Antibody edits against a DUF971 domain-containing protein

The target was a DUF971 domain-containing protein from Pseudomonadota: MMNVPHEIRLNAERNVLTLVYADAIYDLSAEYLRVYSPSAEVRGHGVGQEILQTGKRFVQITNLVGAGNYALKICFSDGHDSGLYDWHYLHNLAIKHDILWQDYLTRLNDAACSREFDDQAKKTVHGCGTCGKH

The starting antibody Fv, numbered sequentially along each chain: VH: QVQLQQSGAELVRPGTSVKISCKASGYTFTSYFMGWVKQRPGHGLEWIGDIYPRSGKTNYNEKFKGKATLTADTSSSTAYMQLSSLTSEDSAVYFCATSVFAVRYWGQGTTLTVSS VL: DIQMTQSSSSFSVSLGDRTTITCKASEDIVGWLAWFQQKPGNAPRLLISGASTLQTGVPSRFSGSGSGKDYTLSITSLQTEDVATYYCQQVLFLPRTFGGGTKLEIK

Co-folded model of the target and the binder:
Amino acid sequence: MMNVPHEIRLNAERNVLTLVYADAIYDLSAEYLRVYSPSAEVRGHGVGQEILQTGKRFVQITNLVGAGNYALKICFSDGHDSGLYDWHYLHNLAIKHDILWQDYLTRLNDAACSREFDDQAKKTVHGCGTCGKH
Amino acid sequence: QVQLQQSGAELVRPGTSVKISCKASGYTFTSYFMGWVKQRPGHGLEWIGDIYPRSGKTNYNEKFKGKATLTADTSSSTAYMQLSSLTSEDSAVYFCATSVFAVRYWGQGTTLTVSS
Amino acid sequence: DIQMTQSSSSFSVSLGDRTTITCKASEDIVGWLAWFQQKPGNAPRLLISGASTLQTGVPSRFSGSGSGKDYTLSITSLQTEDVATYYCQQVLFLPRTFGGGTKLEIK
């Protein structure tokens, strides 16, 4: 069986997707899903070429579109709609949540970027291109 | 065999509270959300909310916040729904329901009559 | 909240005929849809999960189909025991929501 959850839930605020499995539930924020979108816009073209996502704290899931029985396309309030999340990938996001979330926060801190504001330039893991004027 | 056994019918006065039970057997009670559904004649089925018994995490339909309180006792494998400040609009059949391996199981229903 | 619309509240259908009951979601629910049968005095009975998966013990004359926002329940060769009210429910968004029900009657 693919790692398909028993149940999927989207909360009323559309900012938490819950995956229900036999032994556990996992709450994945829309932000977490957005910043770990498997799209080329986020992953880049290889290891070390991931594009740090910023300013995504308040994104909502606006639509979930089925791709056969194997994946979900997740659409976000910032217009991002190119991520196709297969069930295996979603399961990995769920079980590795704490590690991946902490990795994301570390990358933001190292780049002096914000969860609240989208910085003016998208960057690889080398940092955002925006420095405060003052 | 999965079974959900609800407490019996209730006849109560307006302004009081009632607590309906749903005793589960035949599966791992703590591993699945237990949901609650209201059915009035002419109003179809309304989802009230659910509870994850392992953690006590609840989700409520906004329409029933303040009306319904969901709890679970893992030692007795029993879920509870308390309805407060009862009015005639609370007269209904109430079901507990859970999904185990993608199969939905329902309790037999508990009829609540609020006399007024 | 996701509105689930069943376009007909009732049908009268002849024995042996085919009928379909439709259910439309206000947003894409990705096939996370269940169909229930309910007879008076009884709890609902799950017929179809995941839009198209027939449950054990449900007669093969029942089938489900659909994707996105649009779903159907089909009953071929209608029998007297199929007289009931049929509900769809989306099981993706919170709060969970049911269609208004479709009552099926025999002419």

All structures and binding outcomes here were computed, and none was checked by experiment.

The first step combined leucine in place of heavy-chain Phe101, arginine in place of light-chain Leu92 and tyrosine in place of light-chain Arg96. Phe101 had grazed target His6, Leu92 had packed against target Ile8 and Leu64 with a backbone hydrogen bond to Leu10, and Arg96 had formed a salt bridge with target Glu7 while lying near Arg9. Predicted binding was greatly reduced, and the starting design remained the current lead. No reliable pose emerged. A charge at Leu92's hydrophobic site was a plausible cause, though the edits were not separated.

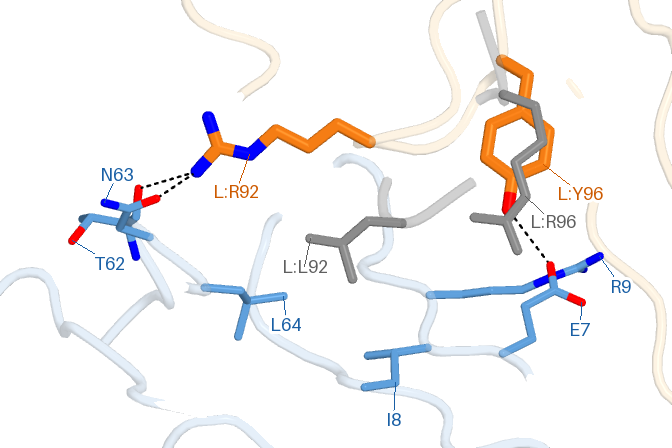
Arginine at light-chain 92 and tyrosine at 96 near target Glu7, Ile8, Arg9 and Leu64, with old side chains gray, new ones orange and target residues blue. Only one of the repeated predictions is pictured each time, with dashes for its possible hydrogen bonds; some don't hold up in repeat predictions, and the text doesn't count them.

Next came glutamate in place of heavy-chain Asp50, the CDR-H2 residue that formed a salt bridge with target Arg9. The result was a predicted loss, and aspartate stayed. The complex could not be placed with confidence. Since glutamate kept the charge but added a methylene, the site probably depended on side-chain length too.

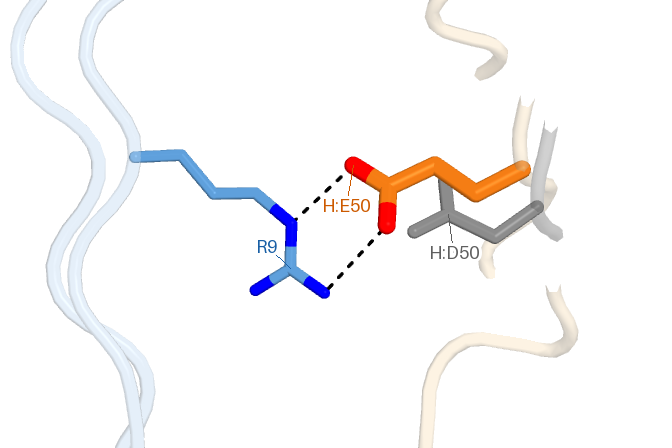
Glutamate in place of heavy-chain Asp50, with target Arg9.

The third step put asparagine in place of heavy-chain Tyr52, whose ring lay against target Ile25. Predicted binding was much stronger, and this became the current lead. Asn52 only brushed Ile25, but heavy-chain Phe33 now reached target Thr18 and heavy-chain Phe101 packed against target His6 and Ala22, while heavy-chain Tyr32 left His6. Removing the bulky ring may have let the neighboring loops settle more favorably.

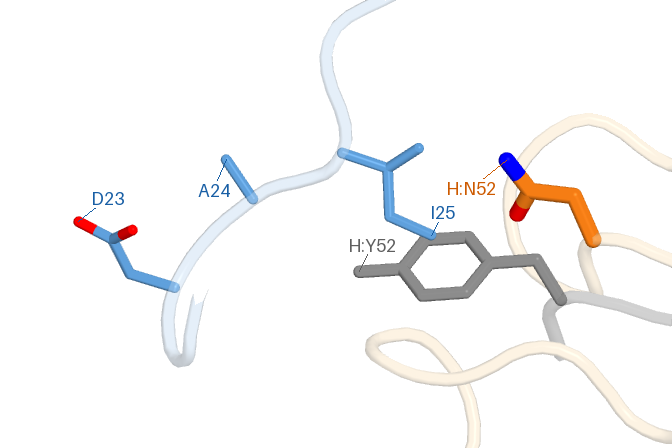
Asparagine in place of heavy-chain Tyr52, with target Asp23, Ala24 and Ile25.

Histidine in place of heavy-chain Ser31 followed, at a CDR-H1 position that had only skimmed target Val20, Ala22 and Ile25. Predicted binding improved, and the edit was carried forward. His31 hydrogen-bonded to the backbone of target Ala22 and rested against Asp23, suggesting that the larger polar side chain could reach a loop that serine could not engage.

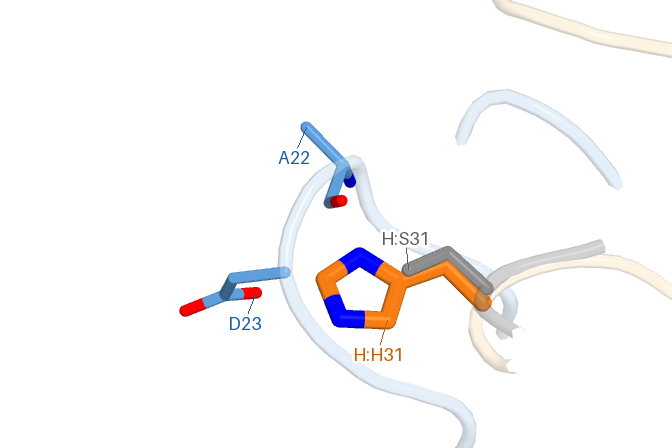
Histidine in place of heavy-chain Ser31, with target Ala22 and Asp23.

The fifth step tried tyrosine in place of heavy-chain Asp50, the partner of target Arg9. A large predicted loss ruled it out. There was no dependable pose, but tyrosine both removed the negative charge and added bulk where even glutamate had fared poorly.

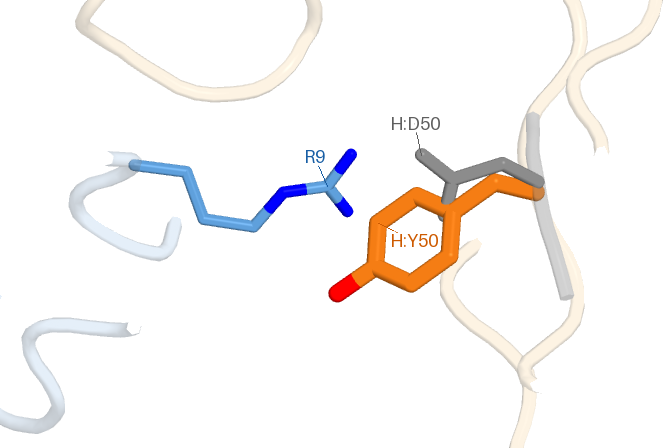
Tyrosine in place of heavy-chain Asp50, laid onto the earlier pose beside target Arg9.

Tryptophan in place of heavy-chain Phe33 altered a CDR-H1 residue that packed against target Arg9, Thr18, Val20 and Ile25. Predicted binding was far weaker, so phenylalanine was retained. The binding mode became uncertain, perhaps because the larger indole did not fit against this patch of strand residues.

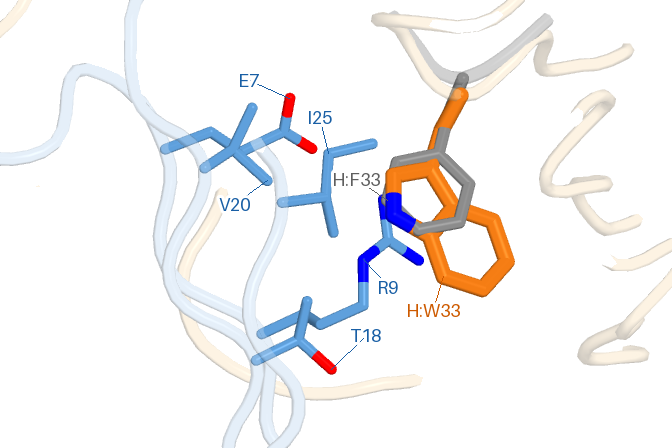
Tryptophan in place of heavy-chain Phe33, with target Arg9, Thr18, Val20 and Ile25.

The seventh step put aspartate in place of heavy-chain Asn52, which lay in light contact with target Ile25. Predicted binding was reduced, and the current lead kept asparagine. Asp52 still grazed Ile25 and light-chain Leu94 gained packing against target Leu10, but the salt bridge from heavy-chain Lys57 to target Asp27 disappeared. With size nearly constant, the likely cost was a negative charge beside a hydrophobic residue and near the target's acidic ones.

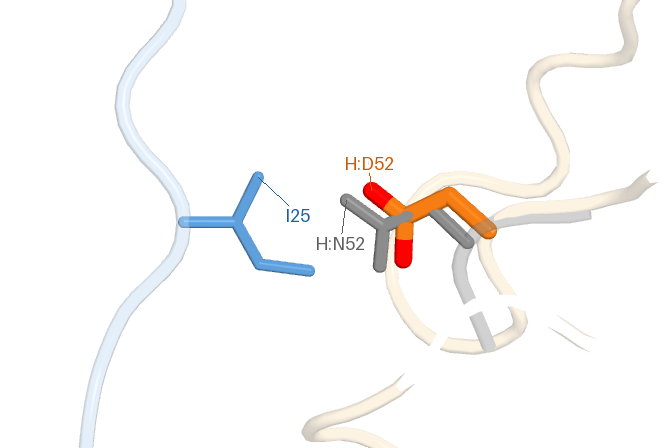
Aspartate in place of heavy-chain Asn52, with target Ile25.

Methionine in place of light-chain Phe93 changed a CDR-L3 residue resting on target Leu10 and Arg14. Predicted binding was essentially unchanged, and the edit was not adopted. Met93 covered the same residues, so a flexible hydrophobic chain could apparently stand in for the ring. Light-chain Arg96 gained a hydrogen bond to the backbone of target Ile8. The bridge from heavy-chain Lys57 to target Asp27 vanished here too, suggesting that its loss alone had not explained the previous step.

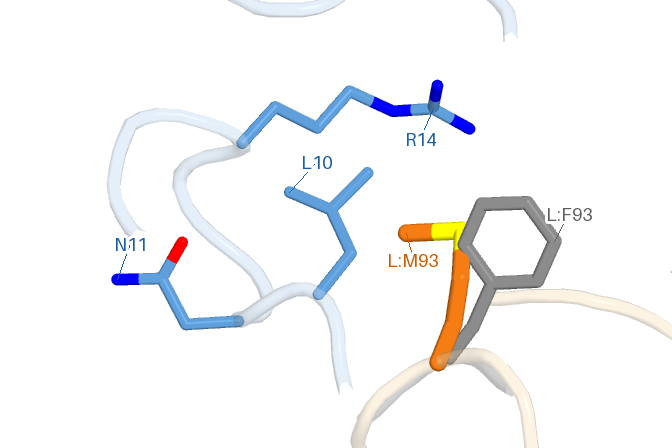
Methionine in place of light-chain Phe93, with target Leu10, Asn11 and Arg14.

The ninth step used leucine in place of heavy-chain Phe33, the ring against target Arg9, Thr18, Val20 and Ile25. Predicted binding was sharply reduced, and the current lead stood. No convincing pose was found. Hydrophobicity alone seemed insufficient, as the smaller, branched leucine probably could not cover the same surface as a flat ring.

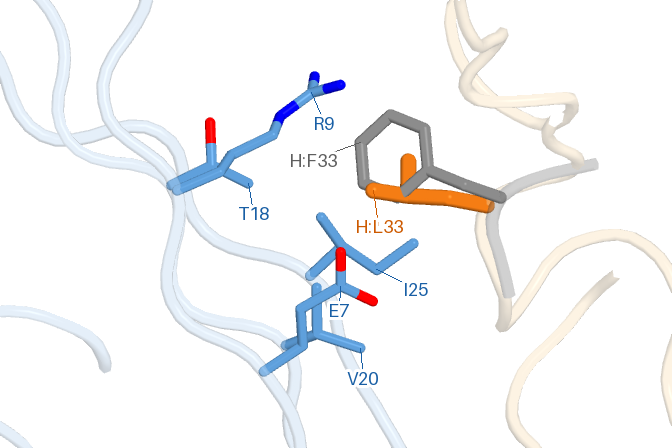
Leucine in place of heavy-chain Phe33, with target Arg9, Thr18, Val20 and Ile25.

Aspartate in place of heavy-chain Phe33 then offered a negative charge to the same patch, including target Arg9. This gave a large predicted loss and was dropped. The pose was again unresolved. Any attraction to Arg9 presumably failed to repay the lost packing and the cost of a charge beside target Val20 and Ile25.

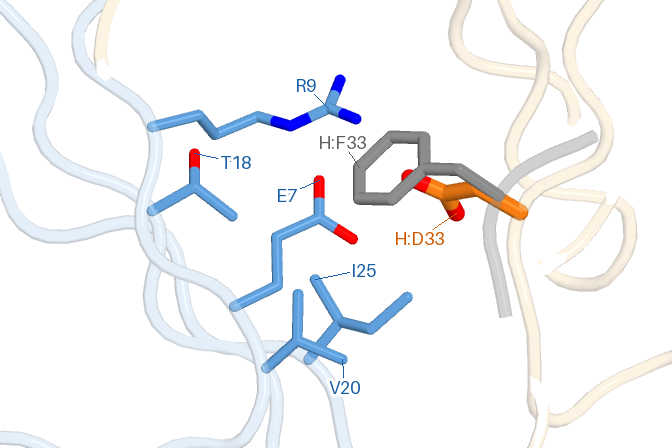
Aspartate in place of heavy-chain Phe33, laid onto the earlier pose with target Arg9, Thr18, Val20 and Ile25.

The eleventh step put isoleucine in place of light-chain Val30, a CDR-L1 residue packed against target Leu64 and Val65. A predicted gain made this the current lead. Ile30 touched the same residues, and across the interface heavy-chain Tyr32 gained a hydrogen bond to the backbone of target Ala22. The extra carbon may have filled the hydrophobic contact better, although the distant bond could also have contributed.

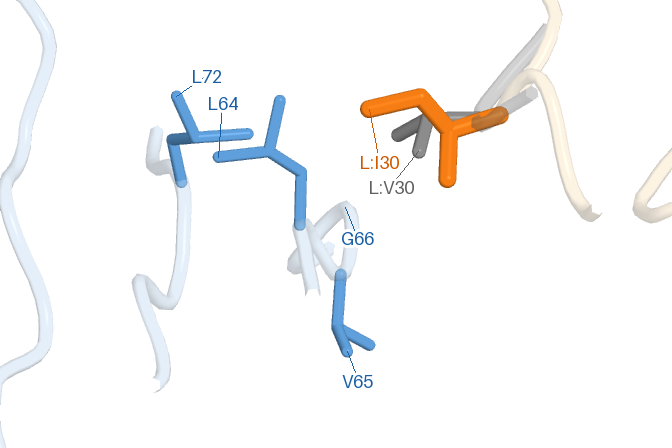
Isoleucine in place of light-chain Val30, with target Leu64, Val65, Gly66 and Leu72.

The next step combined leucine in place of heavy-chain Phe101, glycine in place of heavy-chain Ala102 and phenylalanine in place of light-chain Arg96. In CDR-H3, Phe101 had packed against target His6 and Ala22, and Ala102 had brushed His6. Arg96 had paired with target Glu7 while sitting close to the like charge of Arg9. Predicted binding was stronger, and all three edits were kept. Leu101 and Gly102 preserved their predecessors' contacts, Phe96 packed against target Arg9, and light-chain Ile30 lost target Val65. Replacing repulsion with packing may have outweighed the lost salt bridge, but no edit could be credited individually. Leu101 and an aromatic residue at 96 had also featured in the first step, which pointed tentatively to light-chain Arg92 as the problem there.

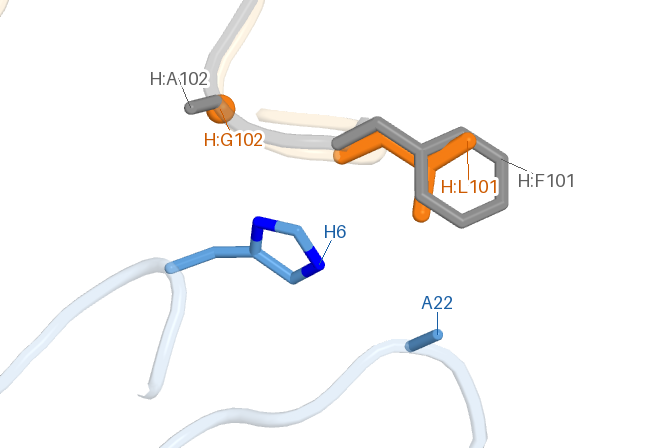
Leucine in place of heavy-chain Phe101 and glycine in place of Ala102, with target His6 and Ala22.

Tryptophan in place of light-chain Leu92 followed, at the position that packed against target Ile8 and Leu64 and hydrogen-bonded backbone to backbone with Leu10. Predicted binding was much weaker, and leucine stayed. No trustworthy pose remained. Like arginine, tryptophan may have been too large to fit while keeping the backbones paired.

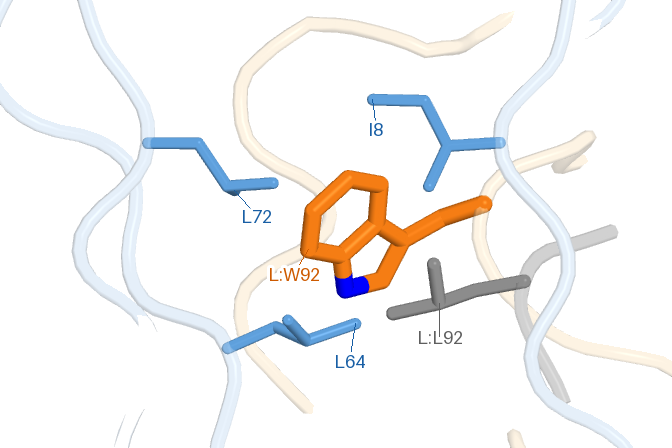
Tryptophan in place of light-chain Leu92, with target Ile8, Leu64 and Leu72.

The fourteenth step put asparagine in place of light-chain Leu94, which lay against target Arg9 and Asn11 and also made a backbone hydrogen bond with Leu10. The predicted loss was large, leaving the current lead in place. Asn94 kept the backbone bond and the Asn11 contact but no longer packed against Arg9. Leucine's nonpolar contact along the arginine side chain therefore seemed important.

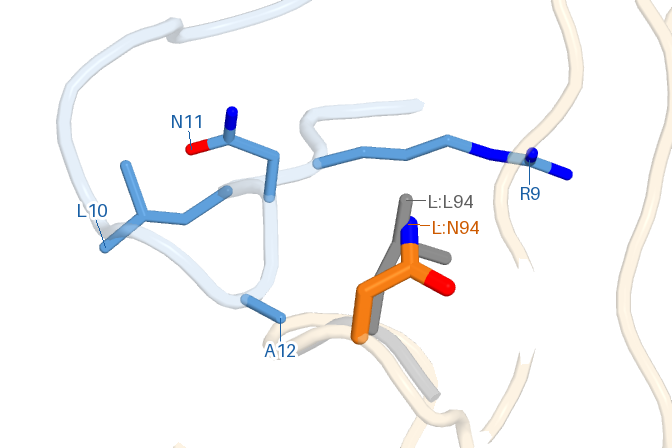
Asparagine in place of light-chain Leu94, with target Arg9, Leu10, Asn11 and Ala12.

Serine in place of heavy-chain His31 restored the starting residue. By then His31 packed against target Asp23 but no longer hydrogen-bonded to Ala22. Predicted binding was about the same, and histidine was retained. Ser31 only skimmed target Asp23 and Ile25. Histidine's earlier advantage may have faded once heavy-chain Tyr32 supplied the bond to Ala22.

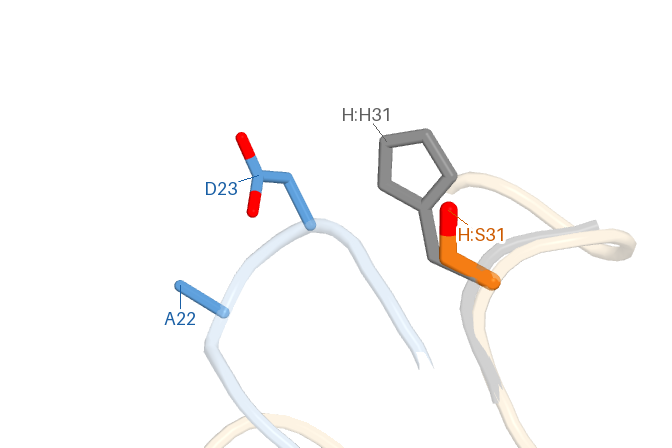
Serine in place of heavy-chain His31, with target Ala22 and Asp23.

The sixteenth step tried phenylalanine in place of heavy-chain Asn59, a CDR-H2 residue at the fringe of target Arg9. There was no clear predicted gain or loss, and asparagine stayed. Phe59 made equally slight contact, consistent with a peripheral position. A new hydrogen bond from heavy-chain Ser99 to target Glu7 brought no evident benefit.

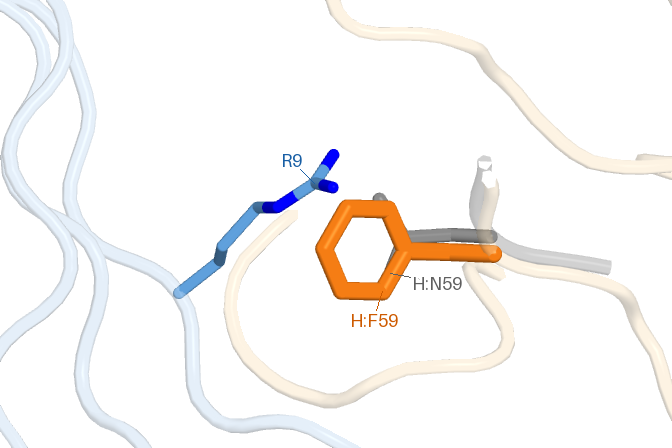
Phenylalanine in place of heavy-chain Asn59, with target Arg9.

Another step combined methionine in place of heavy-chain Tyr32, tyrosine in place of heavy-chain Asp50 and aspartate in place of light-chain Phe93. The old residues had provided, respectively, the hydrogen bond to target Ala22, the salt bridge to target Arg9 and packing against target Leu10 and Arg14. Predicted binding was heavily reduced, and none was kept. The complex had no reliable pose. Tyr50 alone had already caused a large predicted loss, so little could be learned about the other edits.

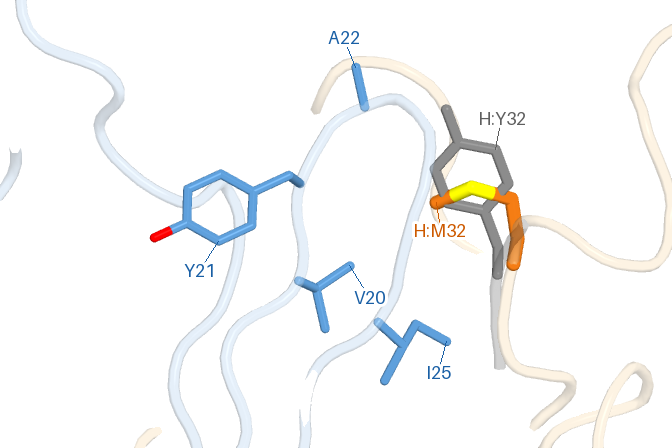
Methionine in place of heavy-chain Tyr32, laid onto the earlier pose with target Val20, Tyr21, Ala22 and Ile25.

The best design was the one from the twelfth step, carrying heavy-chain His31, Asn52, Leu101 and Gly102 and light-chain Ile30 and Phe96. Its interface was confidently modelled, and its predicted binding was far stronger than at the start.

Its sequence: VH: QVQLQQSGAELVRPGTSVKISCKASGYTFTHYFMGWVKQRPGHGLEWIGDINPRSGKTNYNEKFKGKATLTADTSSSTAYMQLSSLTSEDSAVYFCATSVLGVRYWGQGTTLTVSS VL: DIQMTQSSSSFSVSLGDRTTITCKASEDIIGWLAWFQQKPGNAPRLLISGASTLQTGVPSRFSGSGSGKDYTLSITSLQTEDVATYYCQQVLFLPFTFGGGTKLEIK

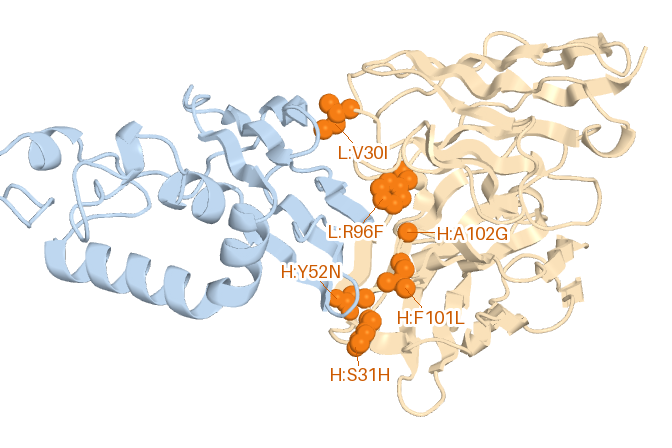
The final complex, with the target pale blue, the binder pale orange and side chains that differ from the start as orange spheres.

The predictions favored a binder built around target Arg9, with a short acidic partner at heavy-chain 50, phenylalanine at heavy-chain 33 extending over target Thr18, Val20 and Ile25, and leucine at light-chain 94. Phenylalanine at light-chain 96 joined this group, though only as part of a combined edit. Light-chain Leu92 and Leu94 paired with the backbone of target Leu10, while hydrophobic side chains suited light-chain 30 and 92 against target Leu64, and light-chain 93 against target Leu10 and Arg14. Light-chain Trp32 on target His6, Glu7 and Ile8 and the bridge from light-chain Glu27 to target Arg14 persisted but were never varied.

Toward the target's Ala22 loop, the predictions favored a hydrogen bond to the backbone and a small, neutral residue at heavy-chain 52 beside target Ile25, with some latitude at heavy-chain 31 and 59. They disfavored bulk or negative charge at heavy-chain 52, longer side chains at heavy-chain 50, every tested replacement of heavy-chain Phe33, large residues at light-chain 92 and polar asparagine at light-chain 94.